# Substitutions in an antibody Fv against an integron cassette protein

The target was an integron cassette protein with a VCH-CASS1 chain domain, from an unclassified Brevundimonas; the sequence shown may be one domain of it. All structures and binding effects described here were computed, and none was measured in a laboratory.

Target: MADEVNDLDLVDTIAVAFSKVKPPNEEELQFLQWVAVNPGGTYQEALKVRGKGDVGLLIGHLVYDRFGCFRRFVIDGQDLSSILLVKERSGPSVSYRLKAEAREGLQRAGVLASQP

Starting Fv: VH: DVQLQESGPSLVKPSQTLSLTCSVTGDSVTSNFWSWIRKFPGNRLEYMGFVSTDGFLQYNPSLKSRISITRDTSKNQYYLDLNSVTTEDTATYYCANGDFDYWGQGTLVTVSA VL: DIVLTQSPATLSVTPGNSVSLSCRASQSVFRDLHWYQQKSHESPRLLIKYANELVSGIPSRFSGSGSGTDFTLSINSVETEDFGMYFCQQVLLTPFTFGGGTKLEIK

Folding the sequences together gives this model.
């Protein structure tokens, strides 16, 4: 049997990271579910949904808390959250969407509802 | 070769802030993860937290709002601040890199009235 | 937090004999476990990374095994320089917690 996360592809790694390793807390779950149904949602919109705290800190915790899962997928010159999210800047505004691998992995973890 | 060296006071009074410096040579302070670890009397090791290459801070929840880790690129140093110390914070403090293959020699900090 | 439980707390051995040290995790850490040696008044020295990868410069009498929740550090033919404390550390989830240690001492 596969005995470690190092043998998994990215989709299965995300699935394991957000299920067996560490399920998302309430704030993380809220953000992940929101960004999944609001691709292109902005930092300001995410901040309003969260209600408290720092959206950037939340996004960082998604990956850095589970660093052992994601360390081998690090891309030089990109922050670790790029494993889960595409960030796009338009002037002072930043918008987010889930990468395809993250959407599928989070669905397998039971974090996101299955999409048709 | 990467080398790490802790510096700071060896004695701190209760309720004050413990402040330590880690001087890094052989690597840039922005090119690696940098950690603080401490060893209590009785040989218990505690991971305190890190700063990542892109500046993300991860702190042990047991230290919550008491801990702060910062960097100074011009001096190639990173720092530990631990607020509101008690005698239970008496420990040997180590700095280490993100792969844990380089450690400082450690500095004993005693918290005593 | 992931709790690592090391056993035994103290292990007495005559030089030349072989020993095994145990580390058990409160949940699976896959292979994300490191082993350290620490002698009095020294910093920890990384011996084994990722359960079984011997660090360059560490004698081949050291080896690591296990995955998931049960891990073993083995020292084949213990030498006098090997006495000291041994710690495991998980590197899967922050905070990267350590075990309570095993003291290896001369019999």
């Amino acid at each position: 049997m596969a005995d470690e996360v190092n043998d998994l592809d990215l989709v299965d790694t995300i699935a394991v990271a957000f299920s067996k390793v560490k399920p998302p807390n309430e704030e993380e779950l809220q953000f992940l579910q929101w960004v999944a149904v609001n691709p292109g949602g902005t930092y300001q919109e995410a901040l309003k949904v969260r209600g408290k705290g720092d959206v950037g800190l939340l996004i960082g915790h998604l990956v850095y808390d589970r660093f052992g899962c994601f360390r081998r997928f690090v891309i030089d010159g990109q922050d670790l959250s790029s494993i889960l999210l595409v960030k796009e800047r338009s002037g002072p505004s930043v918008s987010y969407r889930l990468k395809a691998e993250a959407r599928e992995g989070l669905q397998r973890a039971g974090v996101l509802a299955s999409q048709p | 070769d990467v080398q790490l060296q802790e510096s700071g006071p060896s004695l701190v009074k209760p309720s004050q802030t413990l402040s330590l410096t880690c001087s890094v040579t052989g690597d840039s302070v922005t090119s690696n993860f940098w950690s603080w670890i401490r060893k209590f009397p009785g040989n218990r090791l505690e991971y305190m937290g890190f700063v990542s290459t892109d500046g993300f801070l991860q702190y042990n929840p047991s230290l919550k709002s008491r801990i702060s880790i910062t960097r100074d690129t011009s001096k190639n140093q990173y720092y530990l601040d631990l607020n509101s110390v008690t005698t239970e914070d008496t420990a040997t403090y180590y700095c280490a890199n993100g792969d844990f293959d380089y450690w400082g020699q450690g500095t004993l900090v005693t918290v005593s009235a | 937090d992931i709790v690592l439980t090391q056993s035994p707390a103290t292990l007495s051995v005559t030089p030349g004999n072989s020993v095994s040290l145990s580390c058990r995790a409160s949940q699976s850490v896959f292979r994300d476990l490191h082993w350290y040696q620490q002698k009095s008044h020294e910093s920890p020295r990384l011996l084994i990374k990722y359960a079984n990868e011997l660090v360059s410069g560490i004698p081949s009498r050291f080896s690591g095994s296990g995955s998931g929740t049960d891990f073993t550090l083995s020292i084949n033919s213990v030498e006098t320089e090997d006495f000291g404390m041994y710690f495991c550390q998980q590197v899967l989830l922050t905070p990267f917690t350590f075990g309570g240690g095993t003291k290896l001492e001369i019999k």

H: and L: mark heavy- and light-chain residues, numbered sequentially along each chain. Residues without a prefix belong to the target.

The starting design sat on a mostly helical surface. H:Phe33, H:Phe50 and H:Phe56 gathered around Tyr64, which hydrogen-bonded to H:Ser52 and H:Asp54, while H:Phe33 and L:Phe96 lay against Phe67. CDR-L3 made backbone hydrogen bonds with Asp65 and Gly68. In CDR-L1, L:Phe30 covered Glu4, Val5, Val16 and Val21, and L:Arg31 and L:Asp32 formed salt bridges with Glu4 and Arg71, respectively. This design was the first lead.

Variant 1. L:Leu93→Trp gave a much poorer predicted binder than the starting design. The CDR-L3 leucine had rested against Val21, Lys22 and Arg66. With tryptophan, the complex could not be modelled reliably. A rigid indole may be too bulky for this spot, which lies between residues whose backbones bond to the target.

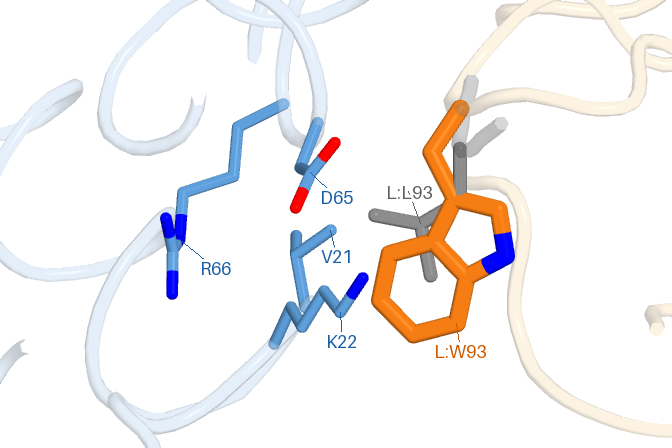
L:Leu93→Trp beside Val21, Lys22, Asp65 and Arg66, with the old side chain gray, the new one orange and target residues blue. In every panel, a dashed line is a polar contact in that particular model; only those that persist from model to model count as bonds in the text.

Variant 2. With H:Phe56→Met, the Fv was a far poorer predicted binder. The CDR-H2 ring had spread across Leu57, Gly60, His61 and Tyr64, and no dependable binding arrangement emerged without it. Glycine leaves a flat patch on a helix, which a ring probably covers better than a thin, flexible methionine does.

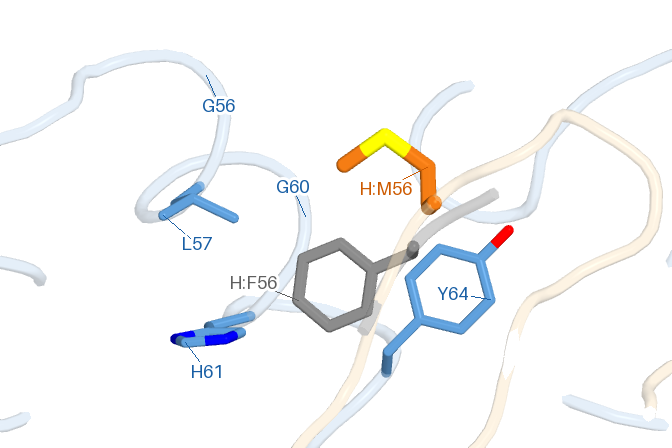
H:Phe56→Met with Gly56, Leu57, Gly60, His61 and Tyr64.

Variant 3. L:Thr94→Ala produced a better predicted binder and became the current lead. The threonine in CDR-L3 had held Asp65 through a backbone-to-backbone hydrogen bond. Alanine kept that bond and also packed against Asp65. Removing the branched side chain may have let the loop settle more snugly against the helix.

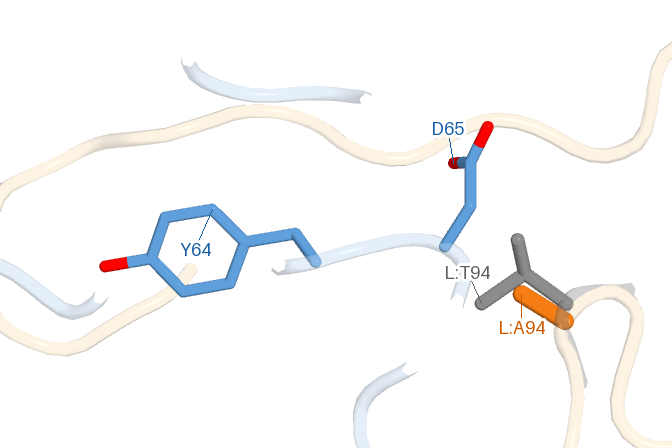
L:Thr94→Ala next to Tyr64 and Asp65.

Variant 4. H:Phe33→Tyr + H:Leu57→Ala + L:Leu93→Gln made a far poorer predicted binder than the current lead, and its placement on the target was uncertain. H:Phe33 in CDR-H1 had contacted Tyr64 and Phe67, L:Leu93 had lain along Val21, Lys22 and Arg66, and H:Leu57 in CDR-H2 had no lasting contact. Adding polar groups at the two contacting positions could have been costly, but the individual effects could not be separated.

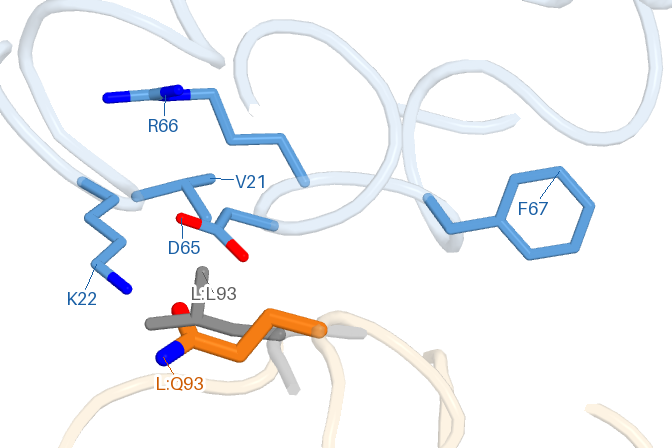
L:Leu93→Gln among Val21, Lys22, Asp65, Arg66 and Phe67.

Variant 5. H:Gln58→Tyr yielded a much poorer predicted binder. The CDR-H2 glutamine had hydrogen-bonded to Asp65, whereas tyrosine leaned on His61, and the Fv shifted on the target. H:Ser52 and H:Thr53 gained contacts with Asp79, but H:Phe56 came away from Leu57, Gly60 and His61. In these surroundings, fitting the new ring apparently cost both a hydrogen bond and much of the neighboring ring's packing.

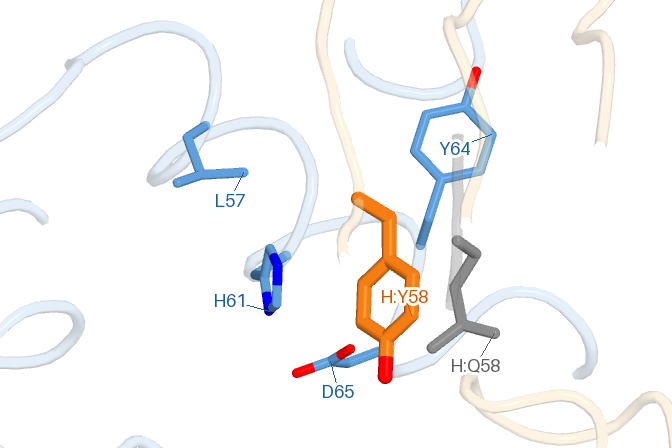
H:Gln58→Tyr with Leu57, His61, Tyr64 and Asp65.

Variant 6. The H:Phe56→Thr variant was a far poorer predicted binder. Threonine reached only Gly60, giving up Leu57, His61 and Tyr64. Elsewhere, H:Phe33 met Leu80, H:Gln58 met Tyr64 and the H:Leu57 backbone bonded to His61, while L:Phe30 lost a contact with Asp3 and L:Arg31 stopped packing on Glu4. The gains evidently did not make up for the missing ring.

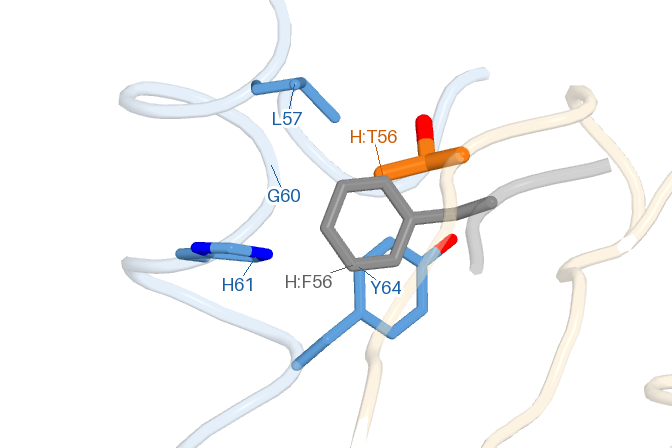
H:Phe56→Thr facing Leu57, Gly60, His61 and Tyr64.

Variant 7. H:Phe50→Val + H:Leu57→Val + L:Asp32→Leu gave a better predicted binder, and all three substitutions were carried forward. In CDR-H2, H:Val50 still contacted Tyr64 despite its smaller size, and H:Val57 just grazed the target's Leu57. In CDR-L1, L:Leu32 traded the aspartate's salt bridge with Arg71 for nonpolar packing on Val5 and Gly68.

The surrounding contacts changed too. H:Phe33 reached Leu80, H:Asp54 bonded to the Leu80 backbone, and H:Gln58 settled against His61. H:Ser52 no longer packed on Tyr64, L:Phe30 left Val16, and L:Tyr50 lost its hydrogen bond to Arg71. Covering a nonpolar patch with leucine plausibly helped, but no substitution was tested alone.

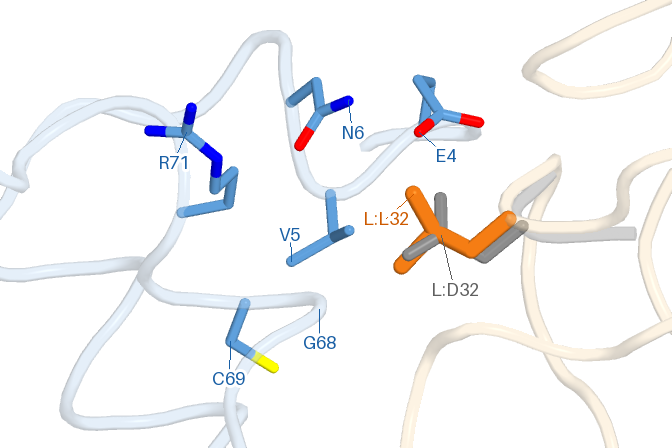
L:Asp32→Leu amid Glu4, Val5, Asn6, Gly68, Cys69 and Arg71.

Variant 8. H:Phe56→Leu + L:Gln27→Gly + L:Leu92→Met resulted in a far poorer predicted binder, with no trustworthy model of the complex. In the current lead, H:Phe56 covered Leu80 as well as its original patch, and L:Gln27 in CDR-L1 only brushed Val21. L:Leu92 in CDR-L3 packed on Val21 and Gly68 and bonded to the Gly68 backbone. Disturbing well-seated residues on both chains may have been too much, though the share of each was unknown.

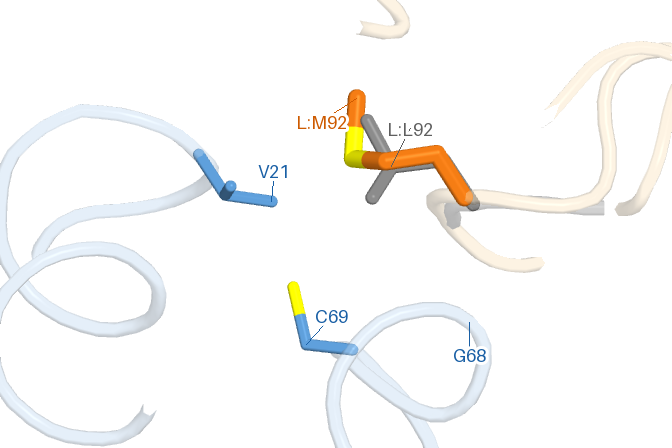
L:Leu92→Met beside Val21, Gly68 and Cys69.

Variant 9. H:Gln58→Tyr, now made in the background of variant 7, was a better predicted binder and became the current lead. Here the glutamine already lay against His61 and Tyr64 and no longer bonded to Asp65. Tyrosine kept both contacts, presumably with a broader face, and the framework residue H:Tyr47 gained a hydrogen bond to Tyr64. The contrast with variant 5 showed that the substitution depended on its background. There was now no Asp65 bond to forfeit, and the smaller H:Val50 may have left room for the ring.

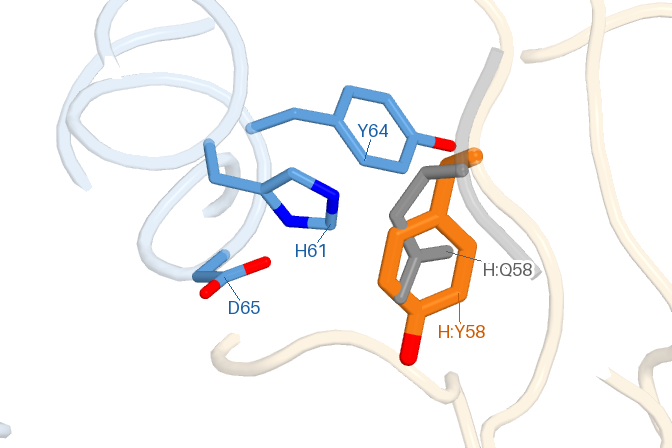
H:Gln58→Tyr with His61, Tyr64 and Asp65.

Variant 10. L:Arg31→Thr left predicted binding about unchanged, so the current lead kept its arginine. That CDR-L1 residue had packed on Glu4 and formed a salt bridge with it. Threonine preserved the packing and supplied a hydrogen bond, suggesting that a neutral polar partner serves Glu4 about as well as a positive one.

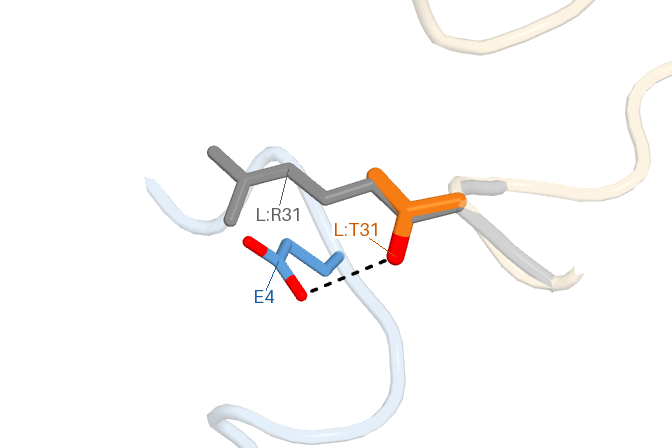
L:Arg31→Thr next to Glu4.

Variant 11. H:Phe56→Leu on its own made a poorer predicted binder. Leucine touched Gly56 and Gly60 but let go of Leu57, His61, Tyr64 and Leu80. Together with the methionine and threonine results, this suggested that the site rewards the breadth of a ring as well as hydrophobicity.

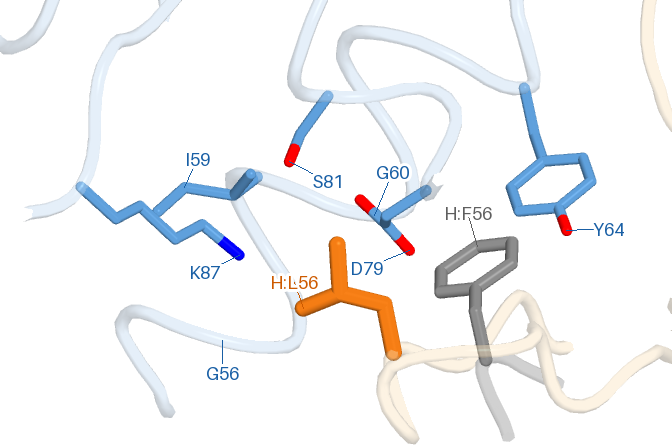
H:Phe56→Leu with Gly56, Ile59, Gly60, Tyr64, Asp79, Ser81 and Lys87.

Variant 12. With L:Phe96→Tyr, the Fv was a poorer predicted binder. The CDR-L3 phenylalanine had packed against Tyr64 and Phe67. Tyrosine stayed on Tyr64 and hydrogen-bonded to its backbone, but lost Phe67. Satisfying the hydroxyl may have drawn the ring away from a more valuable nonpolar contact.

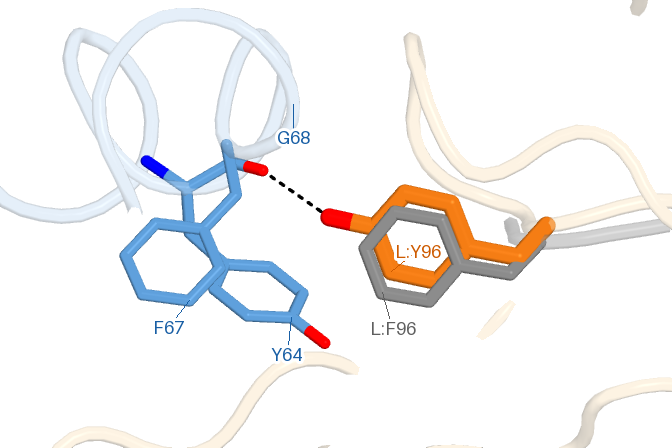
L:Phe96→Tyr beside Tyr64, Phe67 and Gly68.

Variant 13. H:Tyr58→Phe + L:Phe30→Lys + L:Leu32→Ile produced a poorer predicted binder. H:Phe58 kept the contacts with His61 and Tyr64. L:Lys30 retained Val5 but lost Asp3 and Val21, and formed no salt bridge with the nearby acids. L:Ile32 retained Gly68 but lost Val5. Thinner nonpolar coverage by CDR-L1 was a likely cause, although the missing H:Tyr58 hydroxyl could also have mattered.

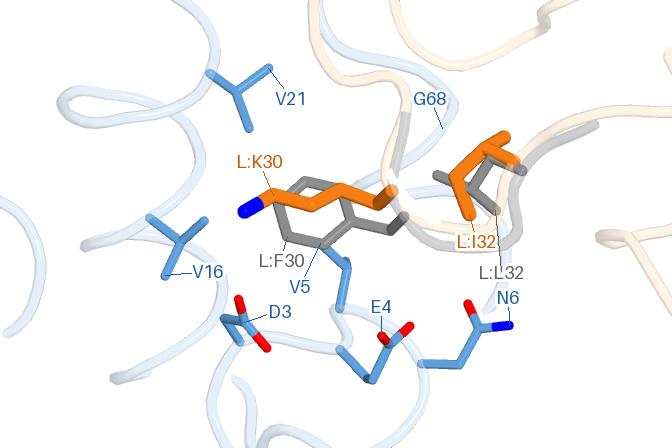
L:Phe30→Lys + L:Leu32→Ile with Asp3, Glu4, Val5, Asn6, Val16, Val21 and Gly68.

Variant 14. L:Ala94→Arg gave a much poorer predicted binder. In the current lead, alanine sat against Tyr64 while its backbone bonded to Asp65. Arginine might have paired with that aspartate, yet no reliable bound arrangement was found. The long, charged side chain probably did not fit so close to the helix.

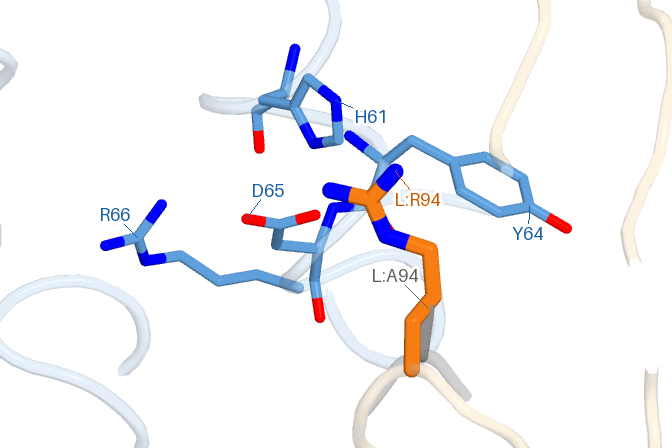
L:Ala94→Arg, overlaid on the earlier design's pose, with His61, Tyr64, Asp65 and Arg66.

Variant 15. H:Tyr58→Thr + H:Asp99→Gly + L:Ala94→Glu was a far poorer predicted binder, and its position on the target remained unresolved. The substitutions removed the ring that lay on His61 and Tyr64, deleted the salt bridge from H:Asp99 in CDR-H3 to Arg71, and put a larger, negative side chain at the position bonded to Asp65. Any of these could have contributed.

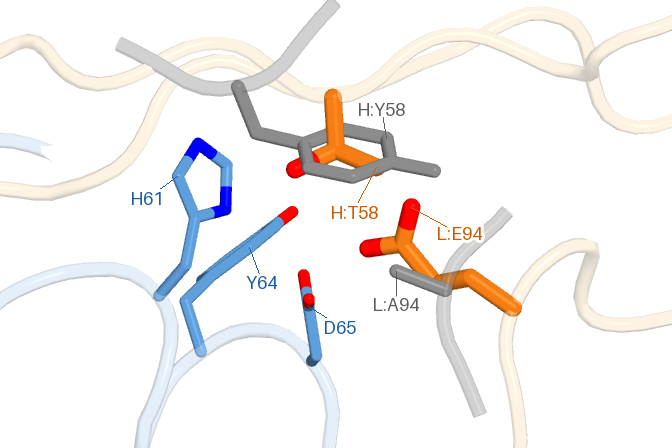
H:Tyr58→Thr + L:Ala94→Glu near His61, Tyr64 and Asp65.

Variant 16. L:Ala94→Leu yielded a poorer predicted binder. Leucine kept the Asp65 backbone bond and the Tyr64 contact, and it added Phe67. However, H:Tyr47 and H:Val50 lost their hold on Tyr64, which instead bonded to H:Ser52 and H:Asp54, and H:Phe33 left Leu80. The extra bulk seemed to disturb the heavy chain's fit around Tyr64, consistent with a preference for a small residue here.

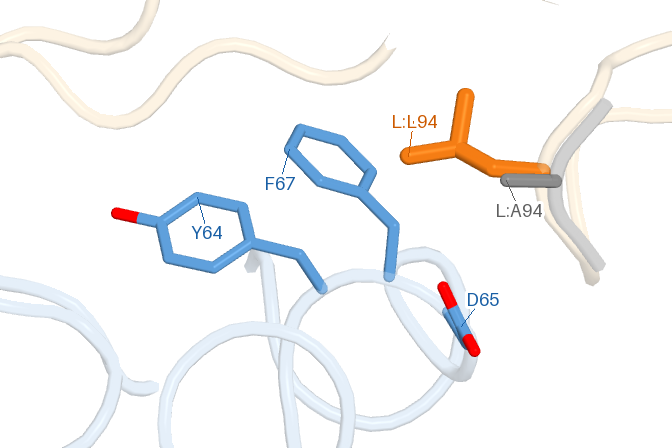
L:Ala94→Leu beside Tyr64, Asp65 and Phe67.

The best design overall was variant 9, carrying H:Phe50→Val + H:Leu57→Val + H:Gln58→Tyr + L:Asp32→Leu + L:Thr94→Ala. It was a far better predicted binder than the starting design, and its interface was modelled with confidence.

Final Fv: VH: DVQLQESGPSLVKPSQTLSLTCSVTGDSVTSNFWSWIRKFPGNRLEYMGVVSTDGFVYYNPSLKSRISITRDTSKNQYYLDLNSVTTEDTATYYCANGDFDYWGQGTLVTVSA VL: DIVLTQSPATLSVTPGNSVSLSCRASQSVFRLLHWYQQKSHESPRLLIKYANELVSGIPSRFSGSGSGTDFTLSINSVETEDFGMYFCQQVLLAPFTFGGGTKLEIK

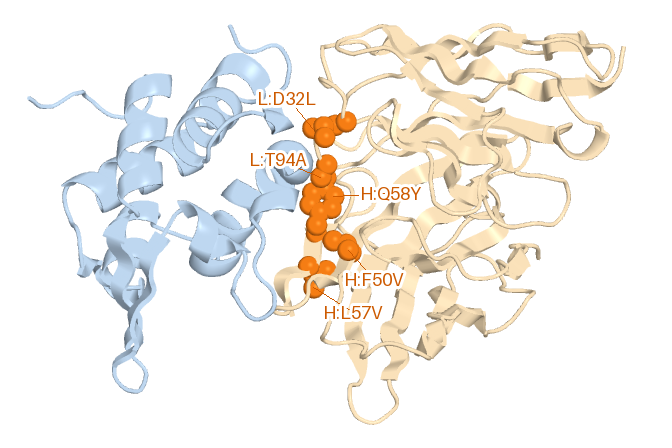
The final complex, with the target pale blue, the binder pale orange and side chains that differ from the start shown as orange spheres.

For this target, the predictions favored a largely aromatic enclosure of Tyr64 and Phe67, built from H:Phe33, H:Phe56, H:Tyr58 and L:Phe96, with H:Val50 and a hydrogen bond from H:Tyr47 completing it. H:Phe56, lying over Gly60, outperformed every non-aromatic replacement tried, and L:Phe96 did better without a hydroxyl. Tyrosine at H:58 helped only after the substitutions of variant 7 were in place.

On the light chain, the predictions favored a small alanine at L:94, with CDR-L3 close enough to bond to the backbones of Asp65 and Gly68. The best design also placed L:Phe30, L:Leu32, L:Leu92 and L:Leu93 across Val5, Val21 and Gly68, though most evidence for these came from combined substitutions. Glu4 accepted either arginine or threonine at L:31, and Arg71 was paired with H:Asp99, whose contribution was never isolated. The changes to avoid, by these predictions, were bulk at L:94, tryptophan at L:93, loss of the H:56 ring, and new polar contacts gained at the expense of established packing.